# Mutating an antibody Fv against ISG20L2

Our target is ISG20L2 (UniProt Q9H9L3): PRKMVAIDCEMVGTGPKGHVSSLARCSIVNYNGDVLYDEYILPPCHIVDYRTRWSGIRKQHMVNATPFKIARGQILKILTGKIVVGHAIHNDFKALQYFHPKSLTRDTSHIPPLNRKADCPENATMSLKHLTKKLLNRDIQVGKSGHSSVEDAQATMELYKLVEVEWEEHLARNPP

Our starting Fv, with heavy (H:) and light (L:) chains each numbered sequentially: VH: QVQLVQSGAEVKKPGASVKVSCKASGYTFTSYYMHWVRQAPGQGLEWVGWINPYSGDTFYAQKFRGRVTMTRDTSISTAYMELSRLRSDDTAVYYCARSGTYYYDSGPRFDPWGRGTLVTVSS VL: QAVLTQPPSVSGAPGQRVTISCTGSSSDIGAGYDVHWYQQLPGTAPKLLIYDNSNRPSGVPDRFSGSKSGTSASLAITGLQAEDEADYYCQSYDSSLEGWVFGGGTQLTVL

Every structure and every effect on binding here comes from computation rather than experiment.

## Trial 1: H:proline 108 to histidine

With histidine in place in CDR-H3, predicted binding is about as poor as at the start. Neither antibody settles into a reliable pose, so we have no contacts to interpret. The starting sequence remains our working design.

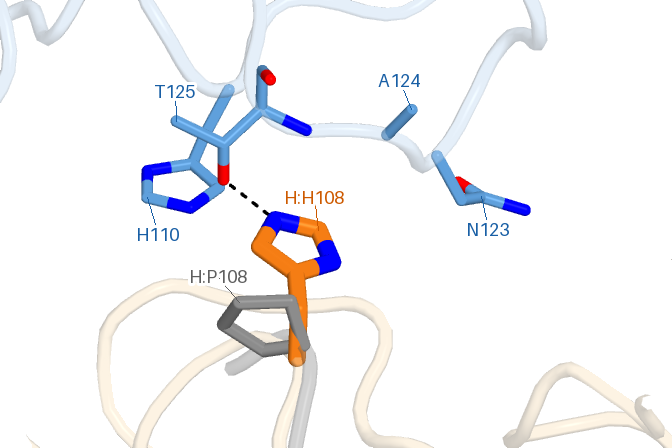
H:proline 108 to histidine, with the old binder overlaid on the new pose, shows the old side chain in gray, the new in orange, and target His110, Asn123, Ala124 and Thr125 in blue. The close-ups each come from a single predicted structure, whose polar contacts are dashed; the text goes by what most predictions agree on, which may be fewer bonds.

## Trial 2: L:alanine 31 to methionine

This mutation has no predicted effect on binding. A longer hydrophobic side chain in CDR-L1 leaves the antibody's placement uncertain, and we keep alanine.

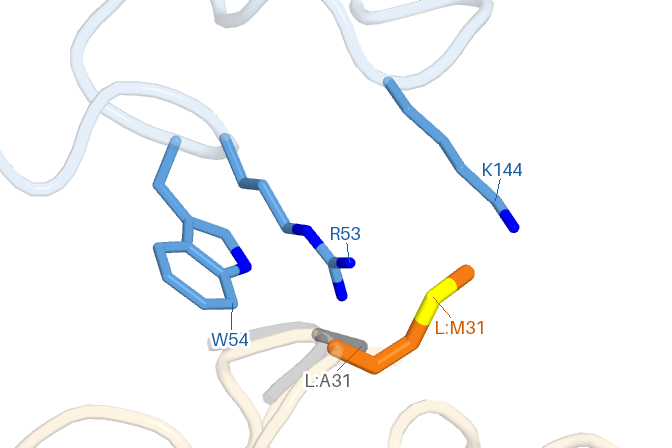
L:alanine 31 to methionine is overlaid in the new pose, with target Arg53, Trp54 and Lys144.

## Trial 3: H:tyrosine 54 to histidine, L:alanine 31 to leucine

Predicted binding after this pair is on par with that of the working design. We still cannot say where either loop meets the target, and neither mutation is kept.

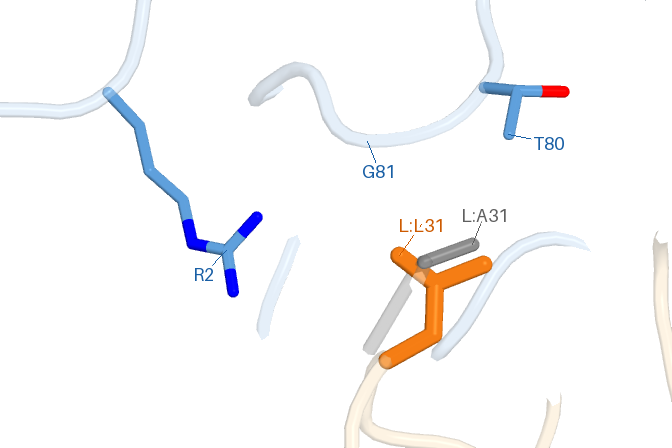
L:alanine 31 to leucine appears with target Arg2, Thr80 and Gly81.

## Trial 4: H:aspartate 57 to phenylalanine, H:threonine 58 to glutamate

With these CDR-H2 mutations in place, predicted binding is far stronger, and we now have a credible pose. H:Phe57 rests against target Phe68 and Lys69, while H:Glu58 just grazes that lysine.

Think about what a ring offers here. It can cover both an aromatic neighbor and the hydrocarbon stem of a lysine, whereas aspartate is costly to bury. That is a plausible explanation, although the mutations arrive together and we cannot divide the credit. Both enter the working design.

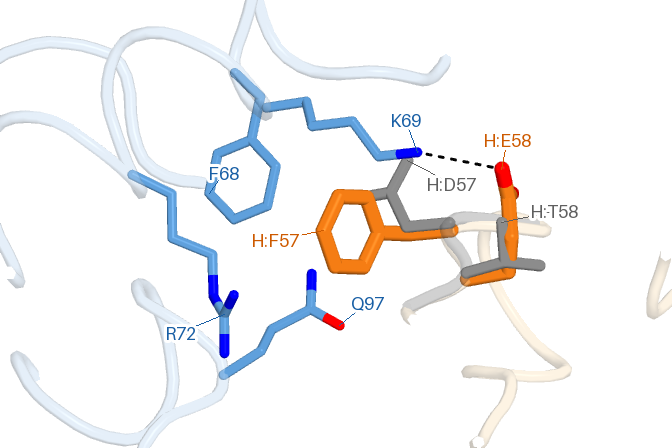
H:aspartate 57 to phenylalanine and H:threonine 58 to glutamate are overlaid in the new pose, with target Phe68, Lys69, Arg72 and Gln97.

## Trial 5: H:tyrosine 103 to valine, L:alanine 31 to asparagine, L:glycine 32 to isoleucine

The prediction for this trio is strongly unfavorable, and the pose becomes unreliable. In the working design, H:Tyr103 of CDR-H3 lies against target His90, Phe99 and Lys102 and hydrogen-bonds to the backbone of target His100. L:Ala31 and L:Gly32 only skim the region around target Pro101.

Valine lacks tyrosine's reach and ring, which may explain the loss, but crowding in CDR-L1 could contribute. We keep none of them.

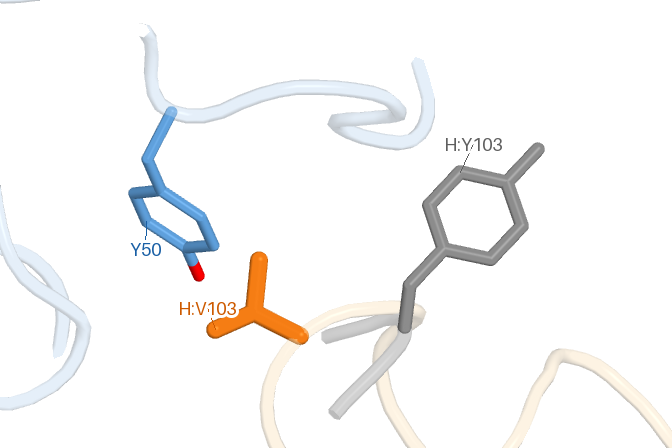
H:tyrosine 103 to valine is overlaid in the new pose, with target Tyr50.

## Trial 6: H:tryptophan 50 to aspartate, H:threonine 101 to glutamine, H:tyrosine 102 to asparagine

Modelled binding after these mutations is far worse than that of the working design, with no dependable pose. Beforehand, H:Trp50 covers target Gln97, and H:Thr101 brushes target Lys94 and Phe99. H:Tyr102 meets target His90, Asn91 and Lys94, hydrogen-bonding to the asparagine.

Trading large aromatics for small polar groups probably removes too much packing surface. The working design stands.

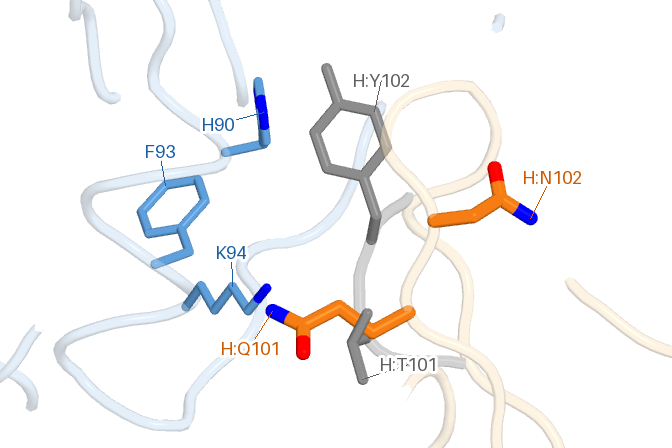
H:tyrosine 102 to asparagine and H:threonine 101 to glutamine are overlaid in the new pose, with target His90, Phe93 and Lys94.

## Trial 7: H:serine 55 to threonine, H:serine 106 to lysine, L:alanine 31 to leucine

With these three in place, predicted binding is about the same as for the working design. H:Thr55, with its extra methyl, firms up a faint contact with target Cys45. L:Leu31 extends a light touch to target Thr80 and Gly81, while neither side chain at H:106 engages the target consistently.

Meanwhile, H:Tyr102 loses its hydrogen bond to target Asn91, so small gains and losses may cancel. We leave this set behind.

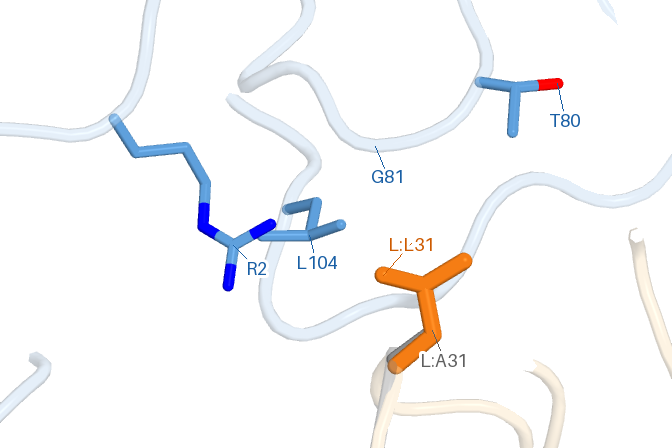
L:alanine 31 to leucine appears with target Arg2, Thr80, Gly81 and Leu104.

## Trial 8: H:phenylalanine 57 to aspartate, H:proline 108 to serine

This pair is computed to be highly unfavorable, and the antibody loses its defined placement. We give up the ring against target Phe68 and Lys69, along with the proline against target Phe99.

H:Glu58 is still present, so it cannot secure the pose in this setting. That fits an important role for H:Phe57, but losing proline could also loosen CDR-H3. Both mutations are dropped.

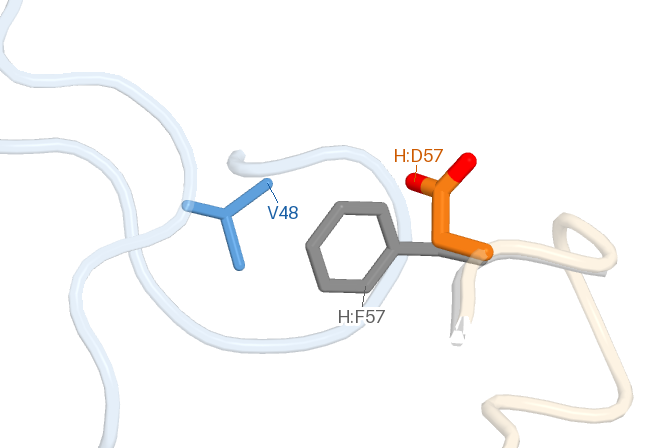
H:phenylalanine 57 to aspartate is overlaid in the new pose, with target Val48.

## Trial 9: H:serine 31 to alanine, H:serine 55 to threonine, L:alanine 31 to leucine, L:aspartate 52 to glutamate

Predicted binding after these four is better than that of the working design, and all are carried forward. H:Thr55 and L:Leu31 repeat their contacts from trial 7. H:Ala31, like the serine before it, has no lasting partner on the target. In CDR-L2, L:Glu52 preserves the salt bridge to target Lys102.

So what differs from trial 7? Perhaps the longer acid reaches its lysine more comfortably, but H:Ala31 or the absence of H:Lys106 could also matter. The contacts do not settle it.

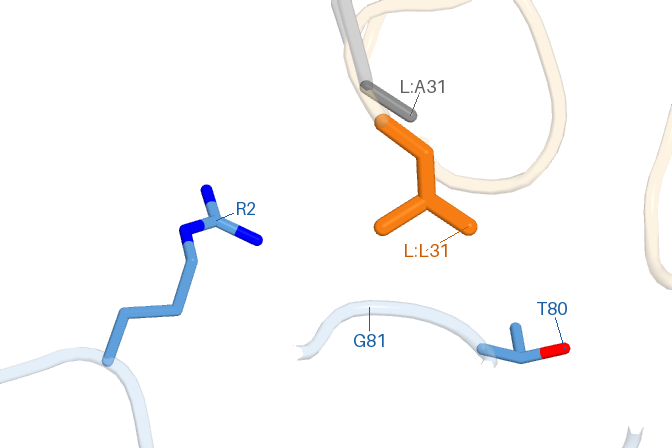
L:alanine 31 to leucine is shown with target Arg2, Thr80 and Gly81.

## Trial 10: H:tyrosine 33 to phenylalanine, H:phenylalanine 57 to leucine, L:asparagine 55 to glutamate

Together these have essentially no predicted effect. H:Phe33 keeps tyrosine's contact with target Gln97, and L:55 stays unengaged. H:Leu57 holds on to target Phe68 and adds Pro44, but gives up packing against target Lys69, Arg72 and Gln97.

Other packing on target Gln97 fades, while hydrogen bonds form from H:Tyr54 to target Thr14 and from the H:Glu58 backbone to target Lys69. A nonaromatic hydrophobe thus seems tolerable at H:57, at least in this company. The working design is unchanged.

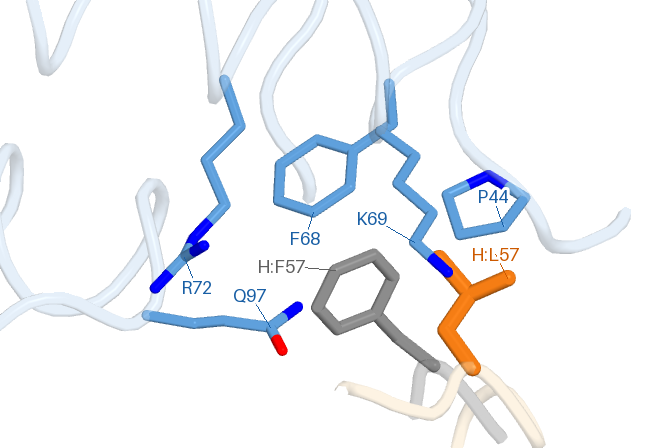
H:phenylalanine 57 to leucine appears with target Pro44, Phe68, Lys69, Arg72 and Gln97.

## Trial 11: H:tyrosine 33 to leucine, H:proline 108 to glycine

With this pair in place, binding is expected to be far weaker than for the working design. H:Leu33 loses tyrosine's hold on target Gln97, and H:Gly108 loses proline's on target Phe99. Other residues shift too: H:Trp50 moves from target Gln97 to Arg72, and H:Tyr102 from target His90 to Gln97.

The original rings may brace this part of the interface, though we cannot separate their roles. We retain both.

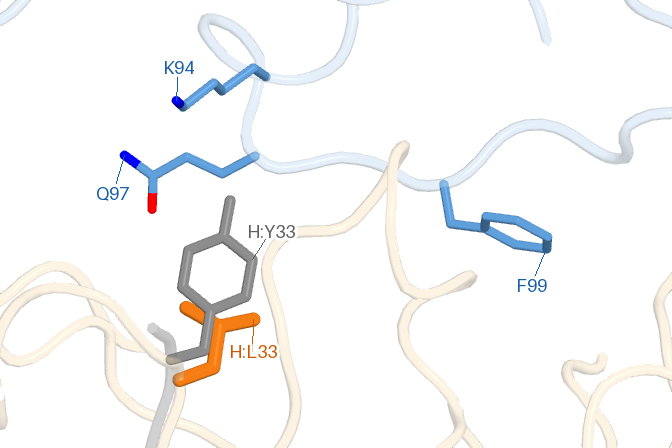
H:tyrosine 33 to leucine appears with target Lys94, Gln97 and Phe99.

## Trial 12: H:tyrosine 33 to phenylalanine, H:serine 106 to glutamine, L:aspartate 34 to glutamate

The prediction here is slightly favorable, and all three join the working design. In CDR-H1, H:Phe33 keeps the ring, sheds the hydroxyl and meets target Phe99 as well as Gln97. L:Glu34 exchanges a salt bridge with target Lys102 for a hydrogen bond to its backbone. H:106 still has no stable partner.

Elsewhere, H:Tyr102 gains packing on target Phe93, while H:Thr55 loses it on target Cys45 and H:Tyr103 on target His90. Better aromatic packing may narrowly outweigh the losses.

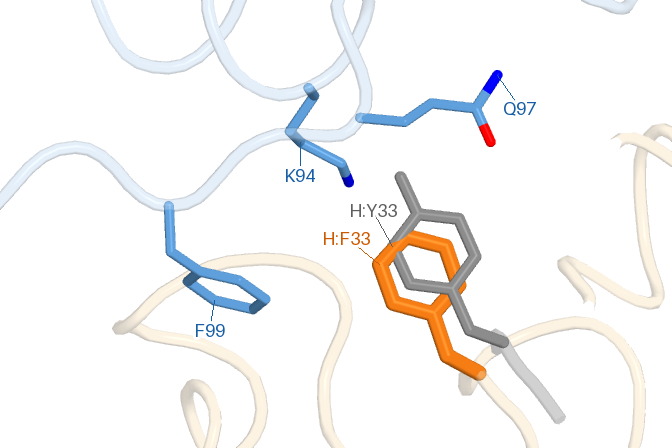
H:tyrosine 33 to phenylalanine appears with target Lys94, Gln97 and Phe99.

## Trial 13: H:tyrosine 103 to tryptophan

Computed binding after this mutation is on par with that of the working design. Tryptophan still lies against target Phe99 and Lys102 but lacks the hydrogen bond to the backbone of target His100.

H:Thr101 gains a hydrogen bond to target Lys94 and H:Thr55 returns to target Cys45, while H:Phe33 and H:Phe57 lose some packing. It looks like an even trade, and tyrosine stays.

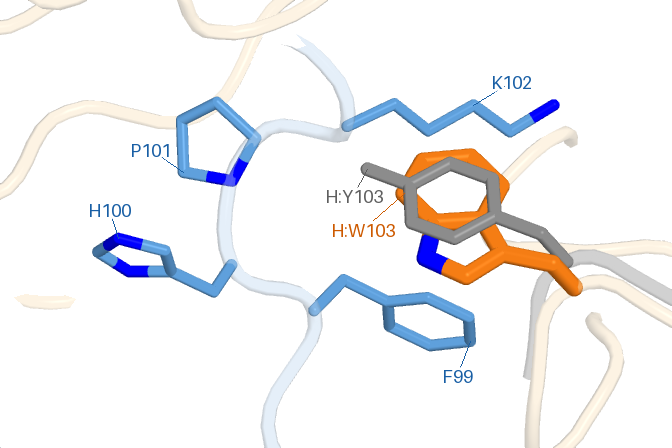
H:tyrosine 103 to tryptophan appears with target Phe99, His100, Pro101 and Lys102.

## Trial 14: L:glycine 32 to valine

With valine in place, predicted binding is weaker than for the working design. Locally you might expect a gain, since glycine only skims the surface and valine presses against target Pro101 and Leu104.

But look across the interface. Despite some new heavy-chain contacts, H:Phe33 leaves target Phe99, H:Phe57 leaves target Gln97, and H:Tyr102 leaves target Phe93. The added bulk may nudge the antibody out of its better fit, so we keep glycine.

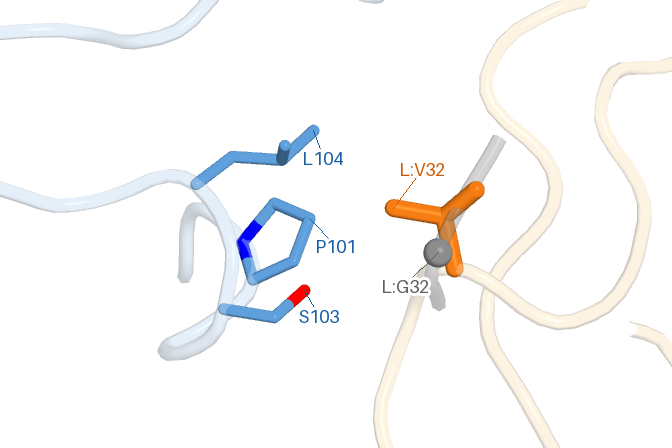
L:glycine 32 to valine appears with target Pro101, Ser103 and Leu104.

## What this target wants from a binder

The best design is the one from trial 12, which has a well-defined modelled interface and is predicted to bind far better than the start.

Here is its sequence: VH: QVQLVQSGAEVKKPGASVKVSCKASGYTFTAYFMHWVRQAPGQGLEWVGWINPYTGFEFYAQKFRGRVTMTRDTSISTAYMELSRLRSDDTAVYYCARSGTYYYDQGPRFDPWGRGTLVTVSS VL: QAVLTQPPSVSGAPGQRVTISCTGSSSDIGLGYEVHWYQQLPGTAPKLLIYENSNRPSGVPDRFSGSKSGTSASLAITGLQAEDEADYYCQSYDSSLEGWVFGGGTQLTVL

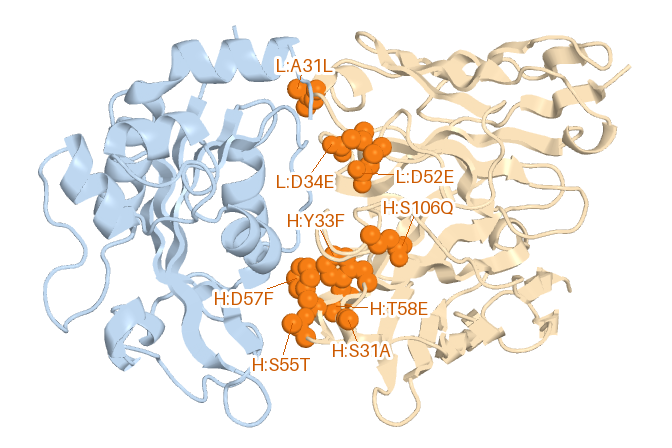
The whole final complex shows the target in pale blue and the binder in pale orange, with side chains that differ from the start as orange spheres.

The predictions favor an aromatic core. H:Phe33 and H:Trp50 cover target Gln97, which also hydrogen-bonds to H:Asn52. H:Phe33, H:Tyr103, H:Pro108 and L:Trp100 gather around target Phe99, and tryptophan is tolerated at H:103. H:Tyr102 and H:Tyr104 meet target His90, and L:Tyr33 meets target Tyr98 and Pro101. Beside target Phe68, they favor a hydrophobe at H:57, either phenylalanine or possibly leucine.

Around that core, the modelled interface pairs acids with lysines: H:Glu58 with target Lys69, H:Asp105 with target Lys94, and L:Glu52 with target Lys102.

The predictions argue against a branched side chain in place of L:Gly32. They also disfavor combinations that restore aspartate at H:57, replace H:Pro108, or strip rings from H:33, H:50, H:102 or H:103. For this target, they favor preserving the central packing over adding contacts at its edge.